Reading an Acidic Helix: Lecture Notes on a Nanobody Interface

Start with a glutamate. It sits on a helix of the target, with one aspartate three residues before it and another three residues after, so this face of the protein carries a cluster of negative charge. The target is a DUF6924 domain-containing protein from unclassified Chloroflexota, and the binder is a nanobody. Everything below, structures and outcomes alike, is computed from predicted complexes and their interfaces; nothing has been measured.

Target sequence: MDDINSNDATPVIRTDFTDEVTWKKIQRDVAAINIMGFSANVRFIDERQYSGLTGQELLQRIPGLNEYGCVFVADATAMSTVEHHLLVLDPYDPKGKTFRVIPSEAWGVENNLSLANMDYYEFADSADPDGVFRGFK

Starting binder sequence: QVQLVESGGGLVQAGGSLRLSCAASGITDSIKRNGWYRQAPGKERELVAGIGVDDGRTYYADSVKGRFTISRDNAKNTVYLQMNSLKPEDTAVYYCAAKVVIRKLKMYWGQGTQVTVSS

In silico complex, binder last:
């Protein structure tokens, strides 16, 4: 009935299937309503066929991702790091610079890119030196 | 649907100026953000400048900051790129873009206009 592209919610695509507990934590943290009452409008995609794919491979293989303001990827790095930061893809510049986001800041990235309030590179350029966006300063 | 038509490209000597225009037609009330991208031969397309329709908030790539200015005439549904102090490395096809948000986001592109900066 539904595929990824029939839903308004921004995809969070799982590509690492080695740690179910961490995956559930990431889902809670990304979808959490923050103190200001905002939350990311996301759909979690938990399909083993995407195991091990890079962001570029996801954009090539999954049709219709270019109908979202961004795409989040819960990859091996997201599972293995303490902060569980997710890869953020720009469907409109798939080979360009990328950045990662901590789950508690995903709401701002998702909301502003889905509504076209900001450009992808405003977040990418605001990431810390390690490439991780942890909020605006 | 949104259609975008660029104009104003051409050949100019280094140090010169050009002004690009991009007229939007169709269902333009849903355009939330405009941008100018460029693609030089053998390179990937890159964002040069962006502007929000409602708030006028701008973004510039570092390579053009201080030299290029994006602006929008909301009444005419037209976005502009003023390019000053042009350099040979600015040579590219420049594409106008519009981000439309109704239920989901859609990106519309113009056909592109060639800018060539001679040394």

Residues are numbered sequentially along each chain shown, not by an antibody scheme.

The glutamate is the target's E122, and its neighbors are D119 and D125. Just before them runs a loop, A116 to M118, and before that a helix ending in L115. Two more loops complete the site, one around E67 and Y68, the other around Y92 and D93. In the starting binder, R33 in CDR1 forms salt bridges with D119 and E122, and R57 in CDR2 forms another with E122. In CDR3, K99 pairs with D119, K104 pairs with E67, V101 lies against L115, and L105 and M107 touch Y92. This binder is the first parent.

Trial 1 is V101K, in CDR3. Per the model, V101K probably lowers affinity for the target, and the parent stays. The valine rests against the target's L115. The lysine still touches L115 and adds a hydrogen bond to the backbone of S114, but K99 loses its salt bridge with D119. A likely reason is that a charged side chain is a poor partner for a greasy leucine.

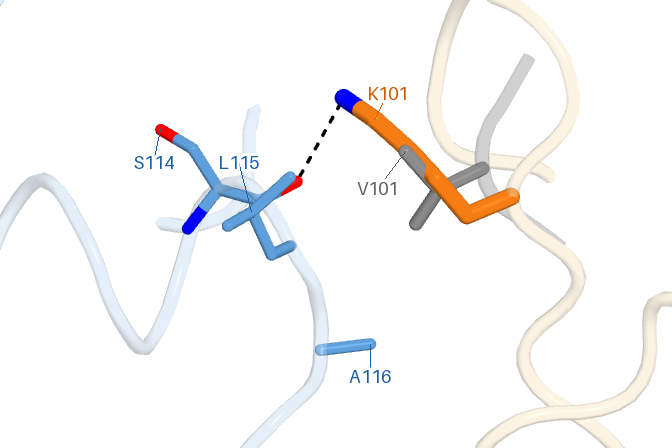
Close-up of V101K, with the old side chain in gray, the new one in orange and the target's S114, L115 and A116 in blue. In every panel, a dashed line is a polar contact in that particular model; the text follows the consensus of the predictions, so the two can differ.

Trial 2 is K32V, in CDR1. Tried on the same parent, it leaves binding to the target about steady, per the model, and it is not carried forward. The parent's lysine makes only faint contact with the target's L115 and A116, while the valine settles against A116. Perhaps little changes because the lysine has little to lose here.

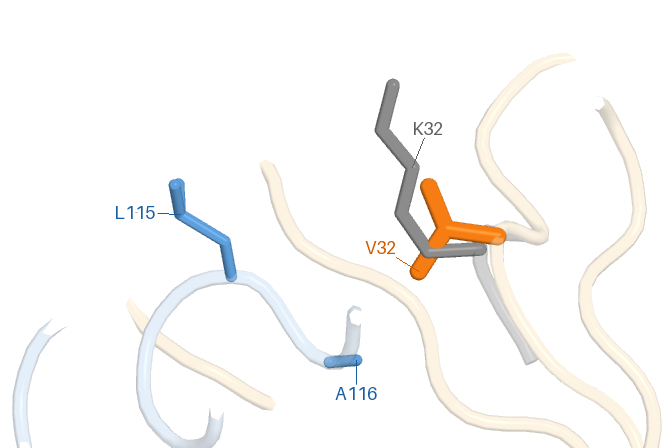
Close-up of K32V beside the target's L115 and A116.

Trial 3 is K104T, in CDR3. The predicted effect on binding is strongly detrimental, and the parent stays. The lysine reaches D8, E67 and Y68, with a salt bridge to E67 and hydrogen bonds to Y68 and the backbone of N5. The threonine keeps only D8. Elsewhere, R33 loses its salt bridge with E122. The short, uncharged threonine cannot replace the lysine's pairing with E67, which is probably part of the cost.

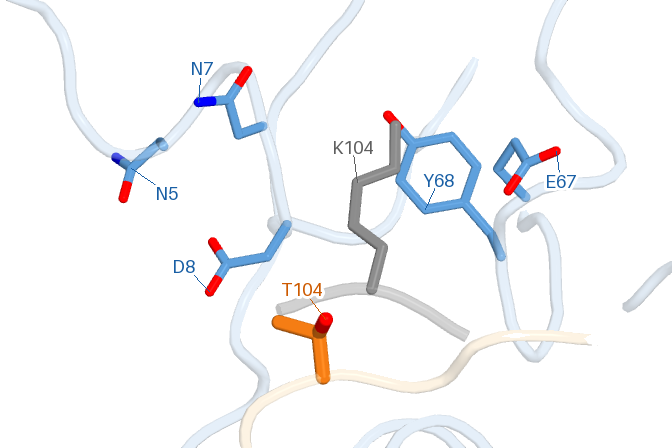
Close-up of K104T, with the target's N5, N7, D8, E67 and Y68.

Trial 4 is R33T, in CDR1. The predicted consequence is preserved binding, roughly level with the parent, which stays. This is surprising on paper: the arginine's salt bridges with D119 and E122 vanish, and the threonine merely touches D119. But the whole pose shifts. K32 now meets A116, Y37 meets Y92, and the backbone of L47 hydrogen-bonds to D93, while Y59 loses E122 and D125. The new contacts may offset the lost charge pairs.

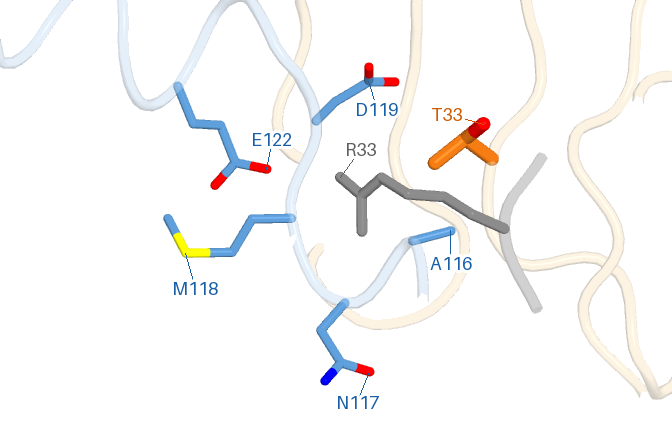
Close-up of R33T, with the target's A116, N117, M118, D119 and E122.

Trial 5 joins K32W + L105Q, in CDR1 and CDR3. Following these edits, the binder–target complex shows badly impaired binding in the prediction, and the parent stays. In the parent, L105 touches Y92 and shares a backbone-to-backbone hydrogen bond with E67. For the variant, neither new side chain can be placed reliably, so the contacts do not explain the drop, nor can it be assigned to either edit.

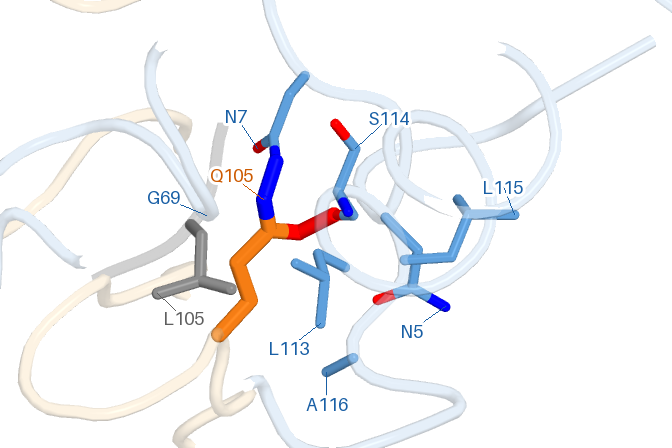
Close-up of L105Q, with target residues including N5, G69, L113 and L115.

Trial 6 joins R57Y + K104Q, in CDR2 and CDR3. Introduced into the binder, the pair gives a predicted affinity that is improved, and both edits enter the new parent. R57 had a salt bridge with E122; Y57 touches E122 and hydrogen-bonds to D125. Q104 gives up E67 and Y68 and lies only lightly near N7 and D8. K32 gains a hydrogen bond to N117, and R33 gains one to the backbone of A116. The tyrosine, which offers both a ring and a hydroxyl, may suit this helix, but the two edits are not separated here.

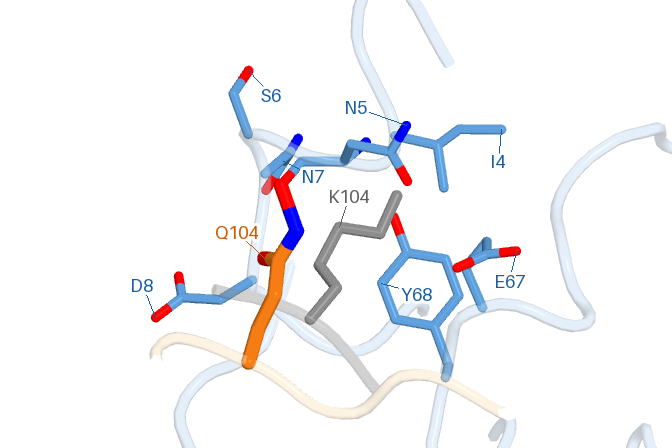
Close-up of K104Q, with the target's N7, D8, E67 and Y68 among the residues drawn.

Trial 7 is S30N, in CDR1. Per the model, S30N probably lowers affinity for the target by a large margin, and the parent stays. Neither serine nor asparagine holds a steady contact with the target. What changes is next door: K32 loses A116 and N117, and R33 loses the backbone of A116. The edit may disturb the CDR1 loop, though the contacts cannot show how.

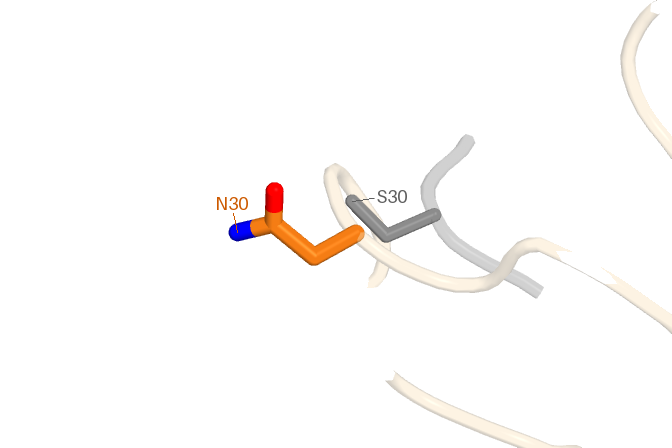
Close-up of S30N, with no target residue near enough to be drawn.

Trial 8 joins D55S + Y57R, both in CDR2. Tried together, they make binding to the target drop sharply, per the model, and the parent stays. D55 lies close to E122, a like-charge pairing that serine removes, and R57 restores a salt bridge with E122. Yet K32 loses its bond to N117, R33 loses the backbone of A116, and the backbone of L47 loses D93. Better charge matching at E122 apparently does not make up for these losses; the share of each edit is unknown.

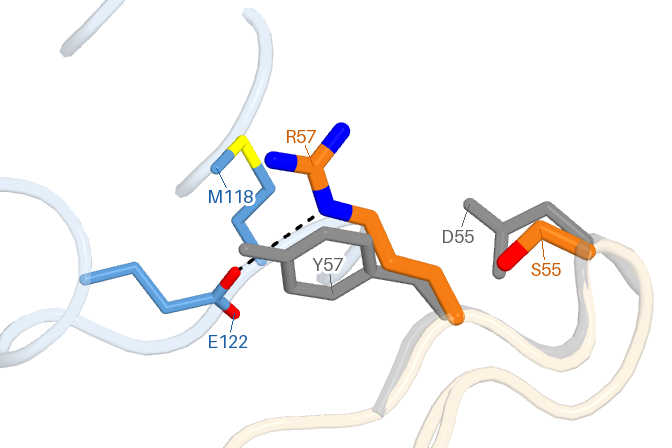
Close-up of D55S and Y57R, the old binder laid onto the new pose, with the target's M118 and E122.

Trial 9 is K99Q, in CDR3. The predicted effect on binding is detrimental, and the parent stays. In this parent K99 lies against the target's Y92; the glutamine leaves it for A116. The lost contact with the tyrosine ring is a plausible reason.

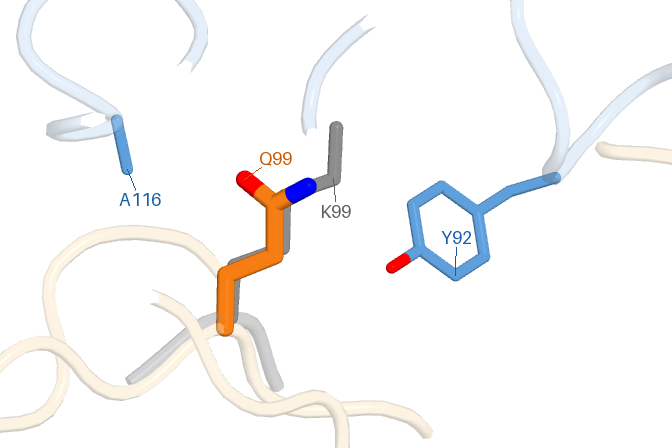
Close-up of K99Q, with the target's Y92 and A116.

Trial 10 joins I51Y + L105S, in CDR2 and CDR3. The predicted consequence is much weakened binding, and the parent stays. I51 has no steady contact with the target, while L105 touches Y92. Neither replacement can be placed with confidence. Serine is smaller and more polar than leucine, which may hurt beside Y92, but the tyrosine could equally be to blame.

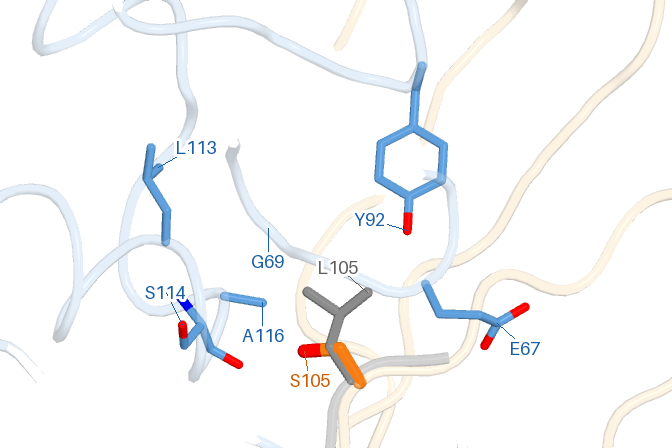
Close-up of L105S, the variant laid onto the earlier design's pose, with E67, Y92 and L113 among the target residues drawn.

Trial 11 is R103T, in CDR3. Following this edit, the binder–target complex shows improved binding in the prediction, and T103 joins the parent. Neither the arginine nor the threonine steadily touches the target. The one recorded gain is a salt bridge between K99 and D119, so any benefit is probably indirect.

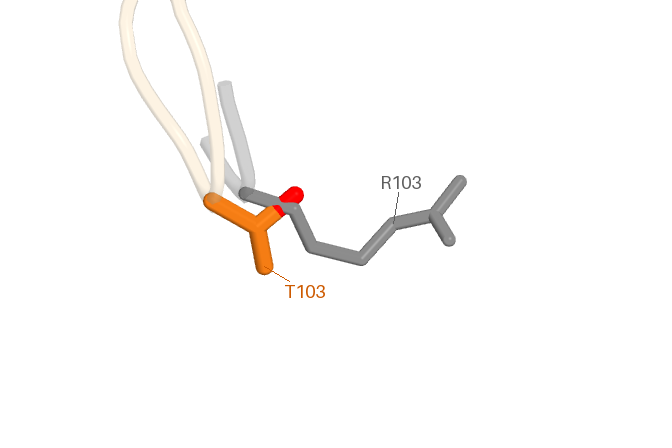
Close-up of R103T, with no target residue near enough to be drawn.

Trial 12 joins Y59F + M107F, in CDR2 and CDR3. Introduced together, they give a predicted affinity that is compromised, and the parent stays. F59 still touches Y121 and F107 still touches Y92, just as the old residues did. K99 loses its new salt bridge with D119. The contacts at the two edited positions do not explain the decline, and neither edit can be singled out.

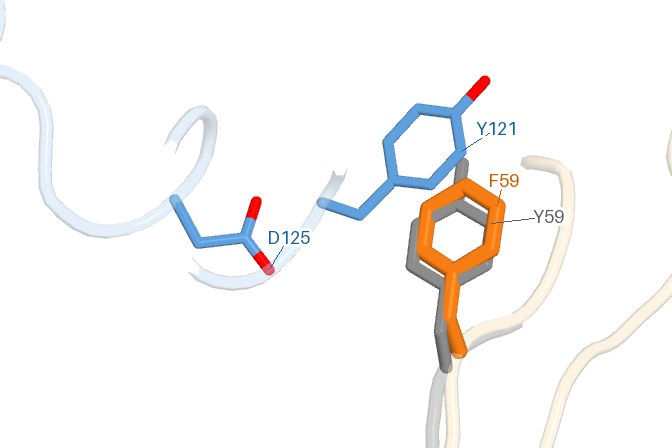
Close-up of Y59F, with the target's Y121 and D125.

Trial 13 is D54R, in CDR2. Per the model, D54R probably boosts affinity for the target, and R54 joins the parent. Neither residue steadily touches the target. R33 gains A116 and the backbone of M118, and Y57 gains D119, although K99 again loses its salt bridge with D119. Trading a negative charge for a positive one may help at longer range, given how acidic this target face is.

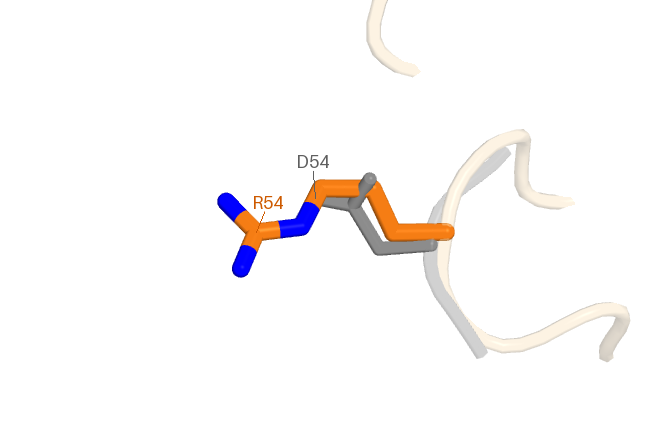
Close-up of D54R, with no target residue near enough to be drawn.

Trial 14 is Q104L, in CDR3. Tried on the new parent, it leaves binding to the target about steady, per the model, and Q104 stays. Both side chains lie against the target's D8. The glutamine's polar end seems to earn little here.

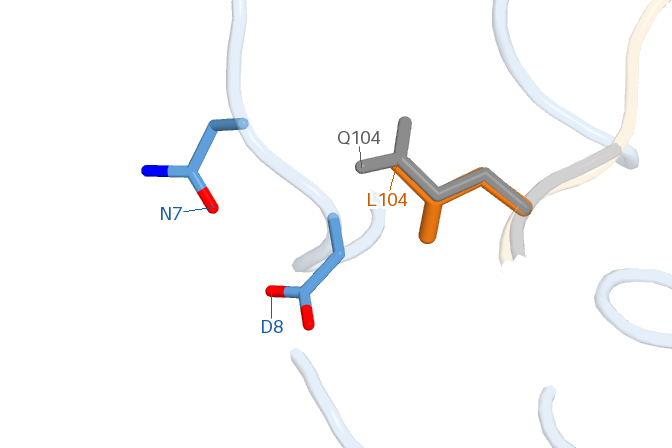
Close-up of Q104L, with the target's N7 and D8.

Trial 15 is M107A, in CDR3. The predicted effect on binding is detrimental, and the parent stays. Alanine still touches Y92, but it is much smaller than methionine and so probably covers less of the ring. K99 regains D119, while R33 loses A116 and the backbone of M118.

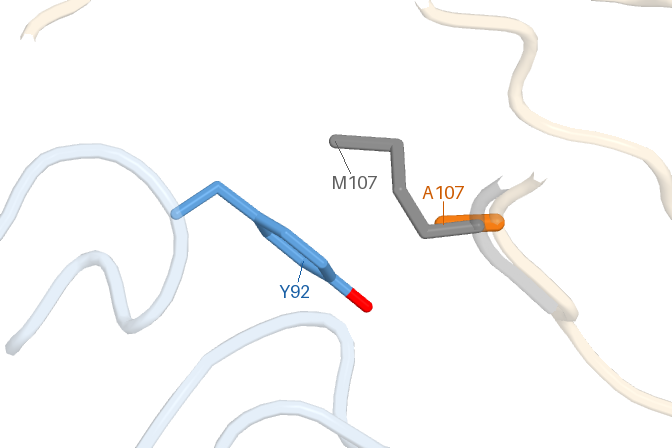
Close-up of M107A, with the target's Y92.

Trial 16 is Y57F, in CDR2. The predicted consequence is weakened binding, and the parent stays. This edit removes only a hydroxyl. The phenylalanine still touches E122 but loses D119 and the hydrogen bond to D125, the likely reason for the decline, even though R33 gains a salt bridge with D119.

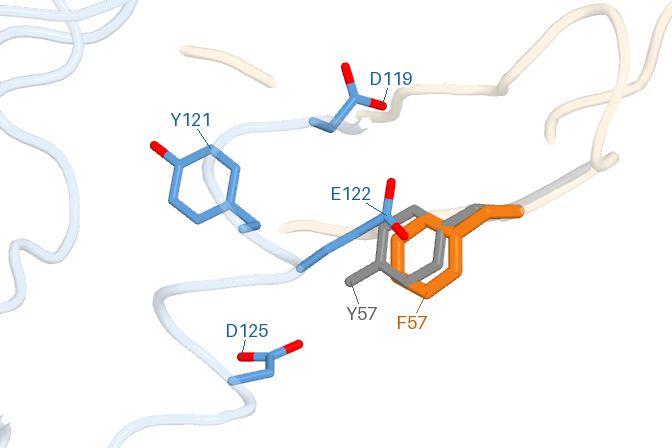
Close-up of Y57F, with the target's D119, Y121, E122 and D125.

Trial 17 joins Y57Q + K99R, in CDR2 and CDR3. Following these edits, the binder–target complex shows severely impaired binding in the prediction, and the parent stays. Q57 hydrogen-bonds to E122 but loses D119 and D125. R99 keeps its positive charge yet hardly meets Y92. K32 also loses L115 and N117. Losing the tyrosine's contacts probably contributes, though the edits are not separated.

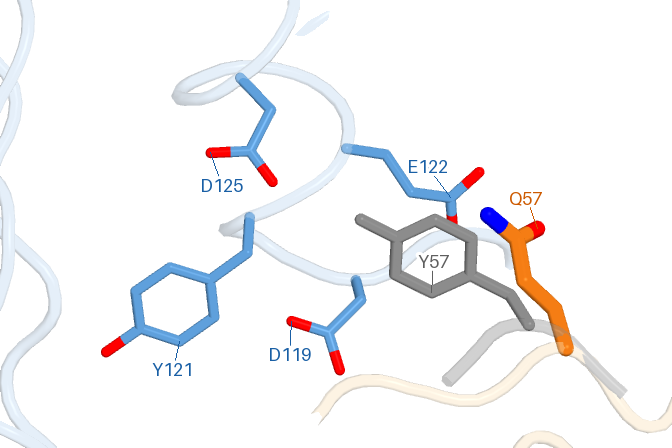
Close-up of Y57Q, with the target's D119, Y121, E122 and D125.

The best design overall is therefore the parent from trial 13, carrying R57Y + K104Q + R103T + D54R. Its predicted affinity is far better than that of the starting binder.

Final binder sequence: QVQLVESGGGLVQAGGSLRLSCAASGITDSIKRNGWYRQAPGKERELVAGIGVRDGYTYYADSVKGRFTISRDNAKNTVYLQMNSLKPEDTAVYYCAAKVVITQLKMYWGQGTQVTVSS

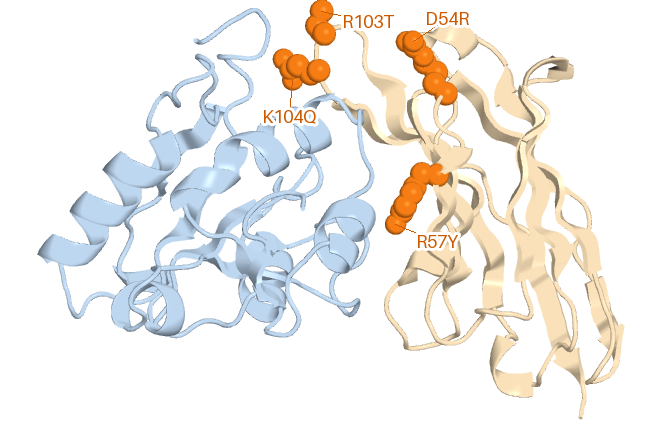
The whole final complex, with the target in pale blue, the binder in pale orange and the side chains that differ from the start as orange spheres.

What does this target want from a binder? At position 57, facing D119, E122 and D125, the predictions favor a tyrosine: removing its hydroxyl costs affinity, and the arginine and glutamine variants fare far worse, though each came with a second edit. Positive charge nearby also looks useful. R33 serves the A116 to D119 loop and E122 in the final model, but its one replacement, tested in the starting binder, was neutral, so its importance remains open.

Around Y92, keep M107, since alanine is predicted to be worse, and keep K99, since glutamine is too. Keep L105 as well, with more caution: both polar replacements fared far worse, but always alongside another edit. Against L115, the small greasy V101 is preferred to a lysine. Near D8, position 104 is more forgiving in the final design, where glutamine and leucine are about equal, although threonine did badly in the starting binder.

Finally, look beyond direct contacts. D54R and R103T are predicted to help, and S30N to hurt badly, without any of these residues steadily touching the target. Avoid adding charge against L115, shrinking the side chain beside Y92, or giving up the tyrosine at 57 merely to gain a salt bridge.